# Side-chain changes in a minibinder against a Bacteroidota ATP diphosphatase

The target is an ATP diphosphatase from Bacteroidota, possibly a single domain of it.

Target sequence: MGGVPVSLPALVKAMRIQEKARGAGFDWENKAQVWEKVEEELEEFKSEYQLKEEQAINQEKATAEFGDLLFSLINFARFIDINPEEALEKTNLKFIKRFKYLEQEAGKTGKSLAQMTLAEMDVYWEQAKKEF

Starting minibinder: SNMSPLAQFLFRRMFEALFDLTEDMKEAAEKGEISEETAERFGSALQILMPMFAKLMSGGSSDEDLEEWLRELMESS

A model of the two together, with the target as the first chain:
């Protein structure tokens, strides 16, 4: 088993345990400090992964960095009053609609997504972003 | 990289969505209010991107397996 799977209930629970362990309300709840951590994780990820379209992705590093970024975002969500349970009642289907568009366009040429190159998928994705 | 083309594509799209959400949350924090769009993106991250991350990090999936898994995810949504 490679990566570190993360579920919503486990993440929410981890946040609450971490707050209790640190003694509620001290220096880690400073909004600026929490955001600074998010920016650090985001910048580190950008420099390593987003701009390297043809480079190999190190699974161990990607798992750790994704987990750190996601955990930081959930922690920050507490500071801006996003309720995780309320958020689960809502969904943004743009991501799904864009993938359905990609699948439809591949099908017009007789291809599945698995038969497309990364470059071909990028073209259709950018088209989908204009509609969805 | 030991990731297939579809896995790499999905990984990049997942992070694009997280980057957009991060910017929206920063803006919400500065304004002191949460837009409906920000709440929807956060919900989408929890319902869509977390299972996708878990799938991608489990490793060993062919692009055909990922494509079928995506169809199932989209049908359940």
């Amino acid at each position: 088993m490679g990566g570190v799977p993360v579920s919503l209930p486990a993440l929410v629970k981890a946040m609450r345990i971490q707050e209790k362990a640190r003694g509620a309300g001290f220096d880690w709840e400073n909004k600026a400090q929490v955001w600074e951590k998010v920016e650090e994780e985001l910048e580190e990820f950008k420099s390593e992964y987003q701009l390297k379209e043809e480079q190999a992705i190190n699974q161990e590093k990607a798992t750790a960095e994704f987990g750190d970024l996601l955990f930081s975002l959930i922690n920050f969500a507490r500071f801006i009053d996003i309720n995780p349970e309320e958020a689960l009642e809502k969904t943004n289907l743009k991501f799904i609609k864009r993938f359905k568009y990609l699948e439809q366009e591949a099908g017009k040429t007789g291809k599945s997504l698995a038969q497309m190159t990364l470059a071909e998928m990028d073209v259709y994705w950018e088209q989908a972003k204009k509609e969805f | 990289s030991n990731m297939s083309p579809l896995a790499q594509f999905l990984f990049r799209r997942m992070f694009e969505a997280l980057f957009d959400l991060t910017e929206d949350m920063k803006e919400a924090a500065e304004k002191g209010e949460i837009s409906e769009e920000t709440a929807e993106r956060f919900g989408s991250a929890l319902q869509i991107l977390m299972p996708m991350f878990a799938k991608l990090m489990s490793g060993g999936s062919s692009d055909e397996d990922l494509e079928e898994w995506l169809r199932e995810l989209m049908e359940s949504s």

All structures and changes in binding described here are computed predictions, not experimental observations.

## 1. Mutant Arg12Tyr/Thr22Asn/Lys26Gln/Phe53Ile

In the binder's first helix, Arg12 touches target Leu118, Thr22 meets Trp35, Leu42 and Leu73, and Lys26 lies on Trp35 while pairing with Glu39. In the second, Phe53 covers target Thr63 and Phe66.

The calculation strongly disfavors this mutant relative to the starting design and yields no reliable complex. Losing a salt bridge and an aromatic contact together may be responsible.

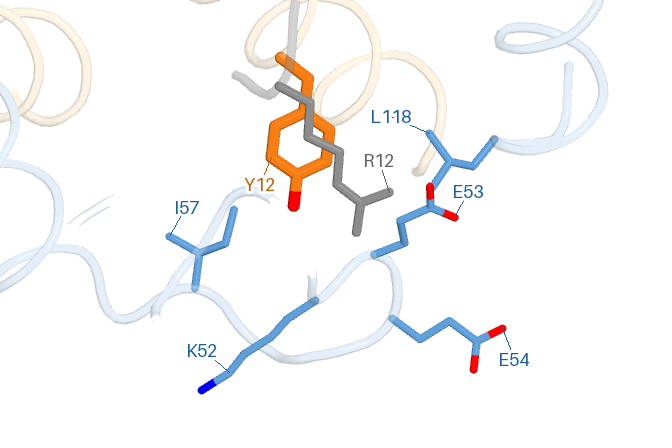
Arg12Tyr overlaid on the earlier pose near target Ile57 and Leu118, with the old side chain gray, the new one orange and target residues blue. Here and below, any dashes link polar atoms that lie close in one sampled model; the text goes by what most predictions agree on, which may be fewer bonds.

## 2. Mutant Ser44Ala/Gln47Arg/Glu67Leu

Ser44 and Gln47, in the second helix, hydrogen-bond to the target backbone at Asn92 and Leu88, respectively. Third-helix Glu67 bonds to the backbone of target Leu113 and Ala114, though it lies near acidic Glu103.

The mutant is plainly disfavored. Ala44 now touches target Thr91 and Leu93, Arg47 rests on Leu88, and Leu67 meets Phe99 and Leu113. These contacts apparently fail to repay the lost hydrogen bonds.

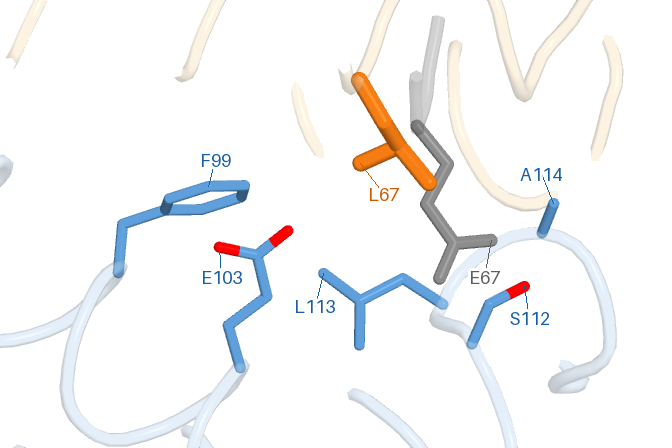
Glu67Leu with target Phe99, Glu103, Leu113 and Ala114.

## 3. Mutant Arg12Met/Glu16Gln/Gly43Ala/Ser44Pro

Binder Arg12 contacts target Leu118, and Glu16 sits near the similarly charged Glu126. Gly43 grazes target Ala87, while Ser44 bonds to the Asn92 backbone.

This combination is heavily disfavored by the calculation. Neither Met12 nor Gln16 holds a lasting contact, although Ala43 reaches target Pro84 and Pro44 meets Ala87 and Leu93. Proline lacks a backbone NH and may strain the second helix.

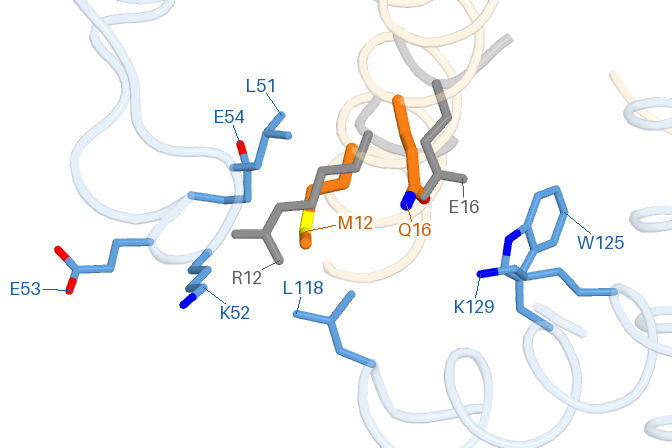
Arg12Met/Glu16Gln with target Leu118, Trp125 and Lys129.

## 4. Mutant Leu6Ile/Phe19Val/Leu70Gln

Binder Leu6 rests against target Met121, Phe19 against Leu42 and Lys46, and third-helix Leu70 against Phe99.

The result is strongly disfavored, with no dependable binding arrangement. Valine offers less surface than phenylalanine, and glutamine brings a polar amide to an aromatic partner; either could weaken predicted binding.

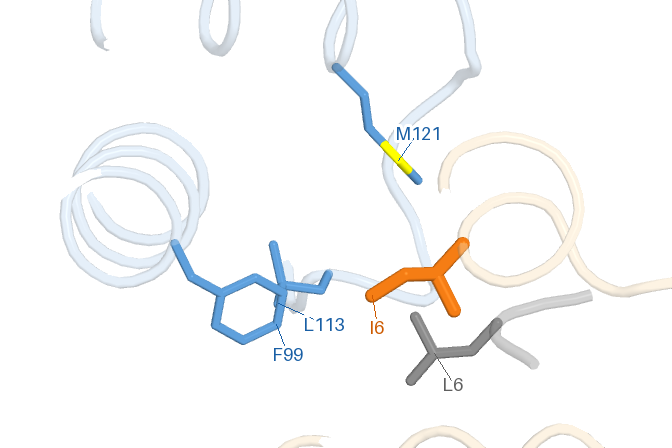
Leu6Ile with target Phe99, Leu113 and Met121.

## 5. Mutant Phe19Tyr/Ala29Arg/Asp63Ser

Binder Phe19 lies across target Leu42 and Lys46. Ala29, late in the first helix, touches target Phe76, and third-helix Asp63 touches Ala114.

The calculation is essentially indifferent, so the starting design remains the running best. Tyr19 only brushes target Leu42, Arg29 lies against Trp35, and Ser63 keeps Ala114. Small gains and losses may cancel.

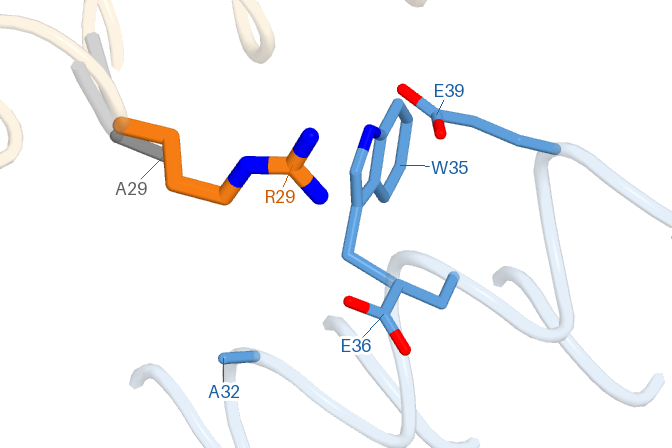
Ala29Arg near target Trp35 and Glu39, with the old binder overlaid on the new pose.

## 6. Mutant Thr22Ile/Lys26Arg/Gln47Glu/Lys55Ser

Binder Thr22 meets target Trp35, Leu42 and Leu73, while Lys26 engages Trp35 and Glu39. Gln47 bonds to the target's Leu88 backbone, and Lys55 has no regular partner.

These changes are clearly disfavored. Ile22 trades target Trp35 for Leu69, Arg26 preserves the lysine's contacts, and Ser55 stays unengaged. Glu47 merely skims target Leu88 and Lys90. Its carboxylate cannot donate a hydrogen bond as glutamine can, which may contribute.

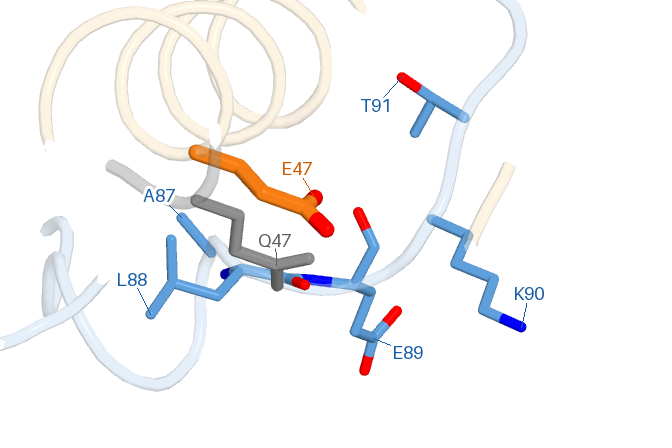
Gln47Glu with target Leu88 and Lys90.

## 7. Mutant Arg12Val/Met14Phe/Lys26Ile

Along the first helix, Arg12 touches target Leu118, Met14 touches Phe66, and Lys26 contacts Trp35 and Glu39.

The calculation disfavors the mutant by a wide margin and cannot place it with confidence. Isoleucine cannot pair with target Glu39, and both it and valine are β-branched residues that may suit this helix less well.

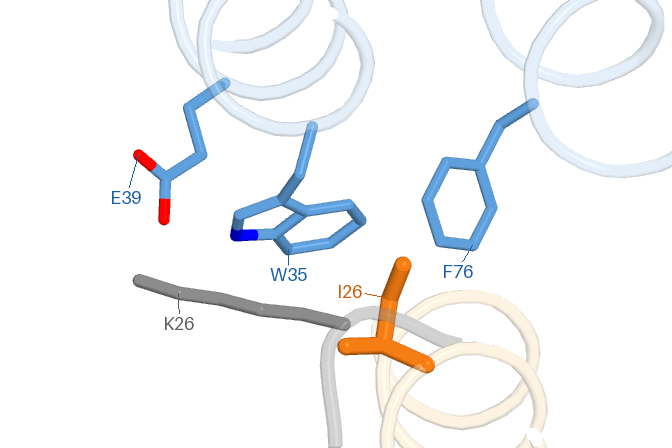
Lys26Ile with target Trp35, Glu39 and Phe76.

## 8. Mutant Pro5Asp/Glu16Asn/Lys26Ala/Asp63Phe

Binder Pro5 lightly contacts target Leu118 and Met121, and Glu16 neighbors Glu126. Lys26 forms its salt bridge with target Glu39, while Asp63 touches Ala114.

This mutant is strongly disfavored, and its position on the target is uncertain. Possible causes include the missing salt bridge and a new carboxylate beside nonpolar target residues.

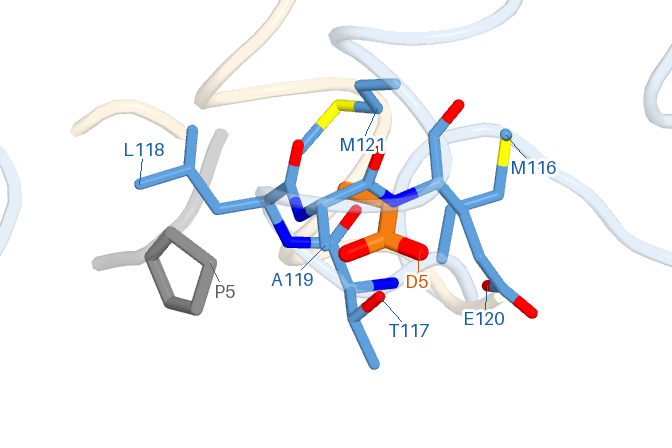
Pro5Asp overlaid on the earlier pose near target Leu118 and Met121.

## 9. Mutant Asn2Ser/Thr22Leu/Leu66Ile/Met74Leu

Binder Asn2, in the N-terminal loop, grazes target Ile57 and Gln59, and Thr22 meets Trp35, Leu42 and Leu73. In the third helix, Leu66 has no consistent partner and Met74 contacts target Ile96 and Phe99.

The calculation plainly disfavors the set. Ser2 bonds to the target's Gln55 backbone, Leu22 adds Val38, Leu74 exchanges Ile96 for Phe95, and Ile66 remains unengaged. Nearby, binder Leu18 loses target Phe66 and Met25 loses Leu73, so extra bulk at position 22 may displace its neighbors.

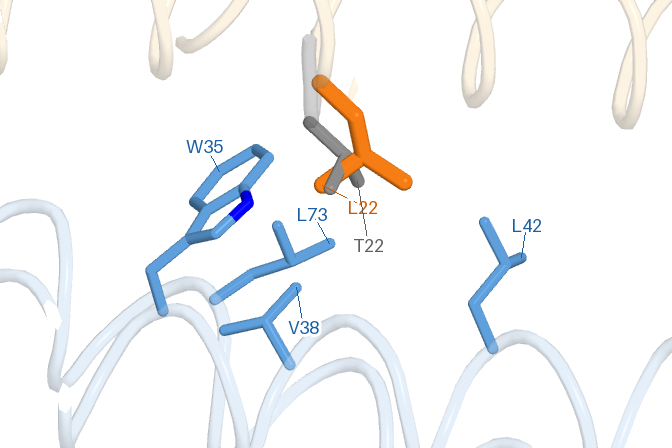
Thr22Leu with target Trp35, Val38, Leu42 and Leu73.

## 10. Mutant Arg13Tyr/Phe15Ile/Glu16Lys/Leu18Phe

Binder Arg13 lies against target Phe95 and Trp125 and pairs with Asp122. Phe15 touches target Phe45, Glu16 is near Glu126, and Leu18 touches Phe66.

The mutant is clearly disfavored. Tyr13 keeps both aromatic partners but forfeits the salt bridge, a plausible cost. Ile15 retains target Phe45, Lys16 finds no stable partner, and Phe18 extends to Leu70 and Leu73 without rescuing the combination.

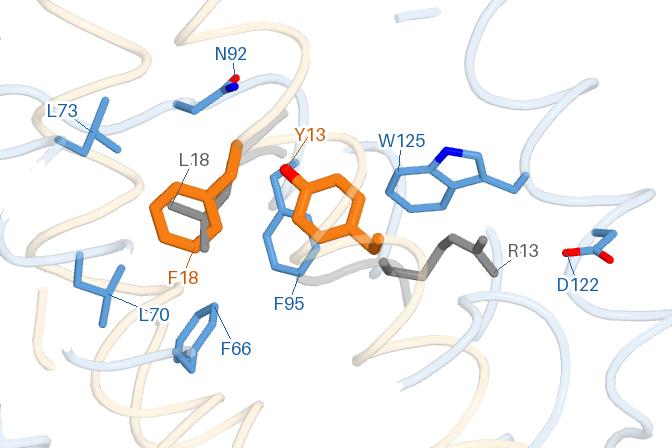
Leu18Phe/Arg13Tyr with target Phe66, Leu70, Leu73, Phe95, Asp122 and Trp125.

## 11. Mutant Phe9Met/Leu18Glu/Gly59Ala

Binder Phe9 nestles among target Leu102, Leu118, Met121 and Trp125. Leu18 contacts target Phe66, whereas Gly59, in a loop, makes no persistent contact.

Strongly disfavored by the calculation, this mutant has no trustworthy modelled complex. Burying glutamate beside target Phe66 is probably costly, and methionine may fill the phenylalanine's site poorly.

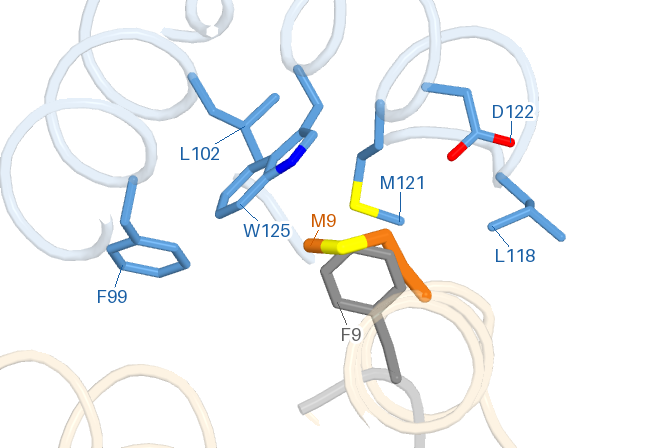
Phe9Met with target Leu102, Leu118, Met121 and Trp125.

## 12. Mutant Lys26Arg/Ala39Arg/Ser44Ala/Ile48Leu

Binder Lys26 engages target Trp35 and Glu39. In the second helix, Ala39 grazes target Ala87, Ser44 bonds to the Asn92 backbone, and Ile48 touches Phe95 and Ile96.

The calculation clearly favors this mutant, which becomes the running best with all its changes carried forward. The binder settles into a different position. Arg26 keeps the salt bridge, and Arg39 bonds to the target's Ile80 backbone while lying against Ile82. Ala44 meets target Lys90 and Leu93, and Leu48 adds Leu93.

The new hydrogen bond and the packing around target Leu93 may explain the gain. No change is isolated, however, and Lys26Arg and Ser44Ala each appeared earlier in a disfavored mutant.

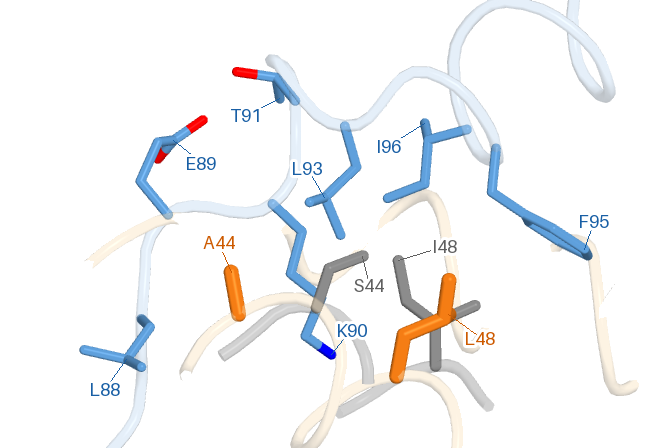
Ile48Leu/Ser44Ala with target Lys90, Leu93, Phe95 and Ile96.

## 13. Mutant Arg39Ala/Gly59Pro/Glu67Leu

In the running best, Arg39 engages target Ile80 and Ile82, and Gly59 has no partner. Glu67 touches target Ser112 and bonds to the backbone of Leu113 and Ala114.

The combination is strongly disfavored. Ala39 only skims target Ile82, Pro59 remains unengaged, and Leu67 retains just Leu113. Binder Ala44 and Leu48 also lose target Leu93. Removing hydrogen bonds from separate helices probably loosens the fit, though proline could also distort the loop.

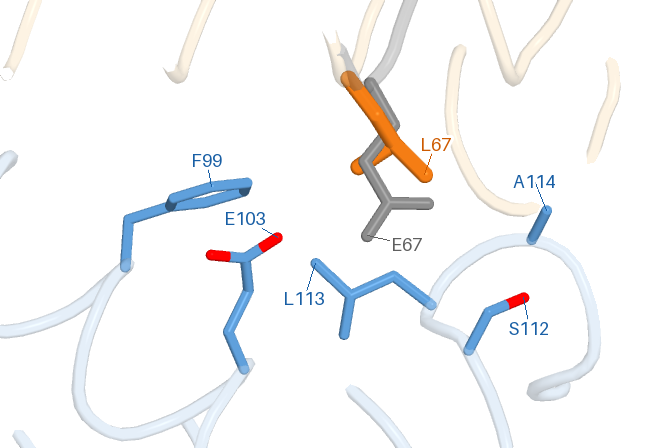
Glu67Leu with target Ser112, Leu113 and Ala114.

## 14. Mutant Phe53Ala/Leu70Asp/Ser77Gly

Binder Phe53 now spans target Thr63, Phe66, Gly67 and Leu70. The binder's own Leu70 touches target Phe99, and C-terminal Ser77 brushes Lys90.

The calculation heavily disfavors the mutant and finds no convincing placement. Alanine probably leaves a cavity, while aspartate sets a charge against an aromatic ring. Both readings agree with mutants 1 and 4.

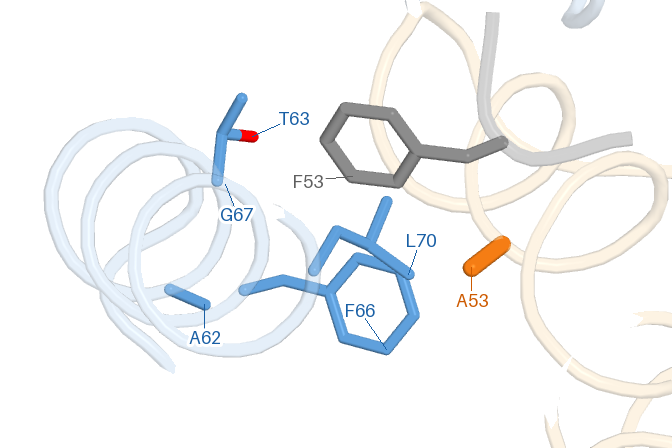
Phe53Ala with target Thr63, Phe66, Gly67 and Leu70.

## 15. Mutant Phe11Met/Leu18Gly/Met25Leu/Ala44Leu

Binder Phe11 touches target Phe66, and Leu18 meets Phe66, Leu69 and Leu73. Met25 lies against target Trp35 and Phe76, and Ala44 against Lys90 and Leu93.

This set is strongly disfavored, leaving the complex poorly defined. Glycine removes a nonpolar side chain and may destabilize the first helix, while leucine may be too large at position 44.

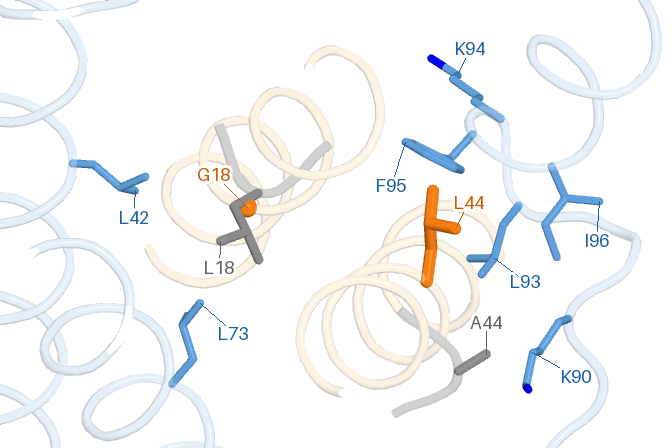
Ala44Leu/Leu18Gly overlaid on the earlier pose near target Leu73, Lys90 and Leu93.

## 16. Mutant Glu16Tyr/Glu40Asn/Gln47Tyr

In the running best, Glu16 hydrogen-bonds to target Trp125 and pairs with Lys129, despite nearby Glu126. Glu40 grazes target Leu88 and Glu89, while Gln47 bonds to the backbone of Pro84 and Glu85 and touches Lys90.

The calculation plainly disfavors these changes. Tyr16 only brushes target Glu53, Asn40 has no lasting contact, and Tyr47 rests on Pro84. The tyrosines reproduce none of the earlier polar bonds, which likely explains the decline.

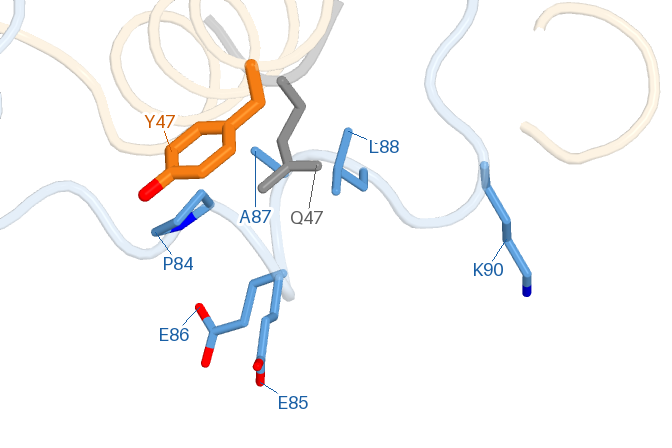
Gln47Tyr with target Pro84, Glu85 and Lys90.

## 17. Mutant Phe9Met/Phe15Thr/Phe19Gln/Gly43Phe

Binder Phe9 sits among target Leu102, Leu118, Met121 and Trp125. Phe15 touches target Phe45, Phe19 touches Lys46, and Gly43 skims Ile82.

The mutant is disfavored by a large margin. As the binder moves, Met9 loses target Leu102, Thr15 switches to Lys46, and Gln19 retains only glancing contacts. Phe43 gains target Ile82 and Ala87, but this apparently cannot offset stripping aromatic rings from the first helix.

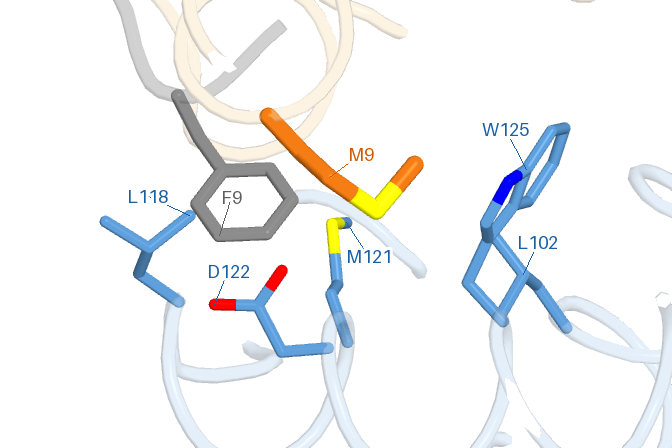
Phe9Met near target Leu102, Leu118, Met121 and Trp125, with the old binder overlaid on the new pose.

## 18. Mutant Ala29Leu/Gln47Arg/Pro51Glu

Neither Ala29 nor second-helix Pro51 holds a regular target contact in the running best. Gln47 bonds to the backbone of target Pro84 and Glu85 and touches Lys90.

Clearly favored by the calculation, this mutant becomes the running best. Leu29 reaches target Trp35 and Phe76, Arg47 keeps a backbone bond to Glu85, and Glu51 forms a salt bridge with Lys90.

Glu51 may offset the repulsion between binder Arg47 and target Lys90, and removing proline may regularize the helix. Gln47Arg also appeared in disfavored mutant 2, so its own contribution is unresolved.

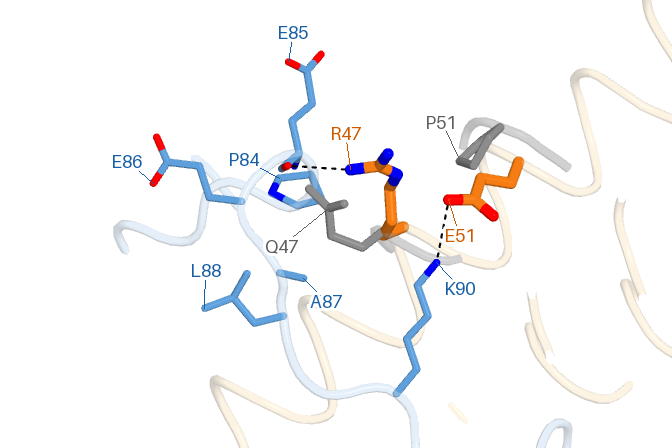
Gln47Arg/Pro51Glu with target Pro84, Glu85 and Lys90.

## The resulting design and what the target wants

The best design overall is mutant 18, which carries Lys26Arg/Ala29Leu/Ala39Arg/Ser44Ala/Gln47Arg/Ile48Leu/Pro51Glu. The calculation strongly favors it over the starting design and models its interface with confidence.

Final sequence: SNMSPLAQFLFRRMFEALFDLTEDMREALEKGEISEETRERFGAALRLLMEMFAKLMSGGSSDEDLEEWLRELMESS

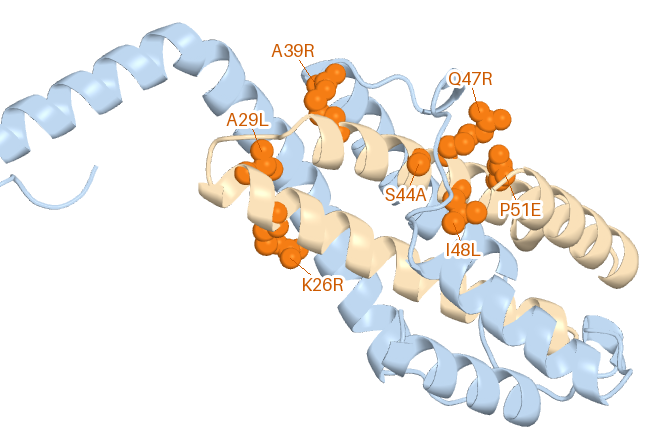
The whole final complex, with the target pale blue, the binder pale orange and side chains that differ from the start as orange spheres.

Because changes always came in groups, preferences at single positions are inferences. The predictions favor a broad nonpolar face, with binder Phe9 against target Leu102, Met121 and Trp125, and binder Phe15, Leu18 and Phe53 around target Phe66. Binder Met25 and Leu29 cover target Trp35 and Phe76, Ala44 and Leu48 meet target Leu93, and Leu70 meets target Phe99. Binder position 19 appears to suit an aromatic ring, and position 22 the modest threonine.

Around this face, the predictions favor specific polar partners. Binder Arg12 and Arg13 pair with target Asp122, Glu16 with Lys129, Arg26 with Glu39, and Glu51 with Lys90. Binder Arg39, Arg47 and Glu67 hydrogen-bond to the target backbone at Ile80 and Asp81, at Glu85, and at Ala114, respectively.

The predictions weigh against shrinking binder Phe9 or Phe53, placing charged or polar groups at binder positions 18 and 70, and replacing the salt bridges or backbone hydrogen bonds of binder residues 13, 16, 26, 39 and 67 with nonpolar contact alone.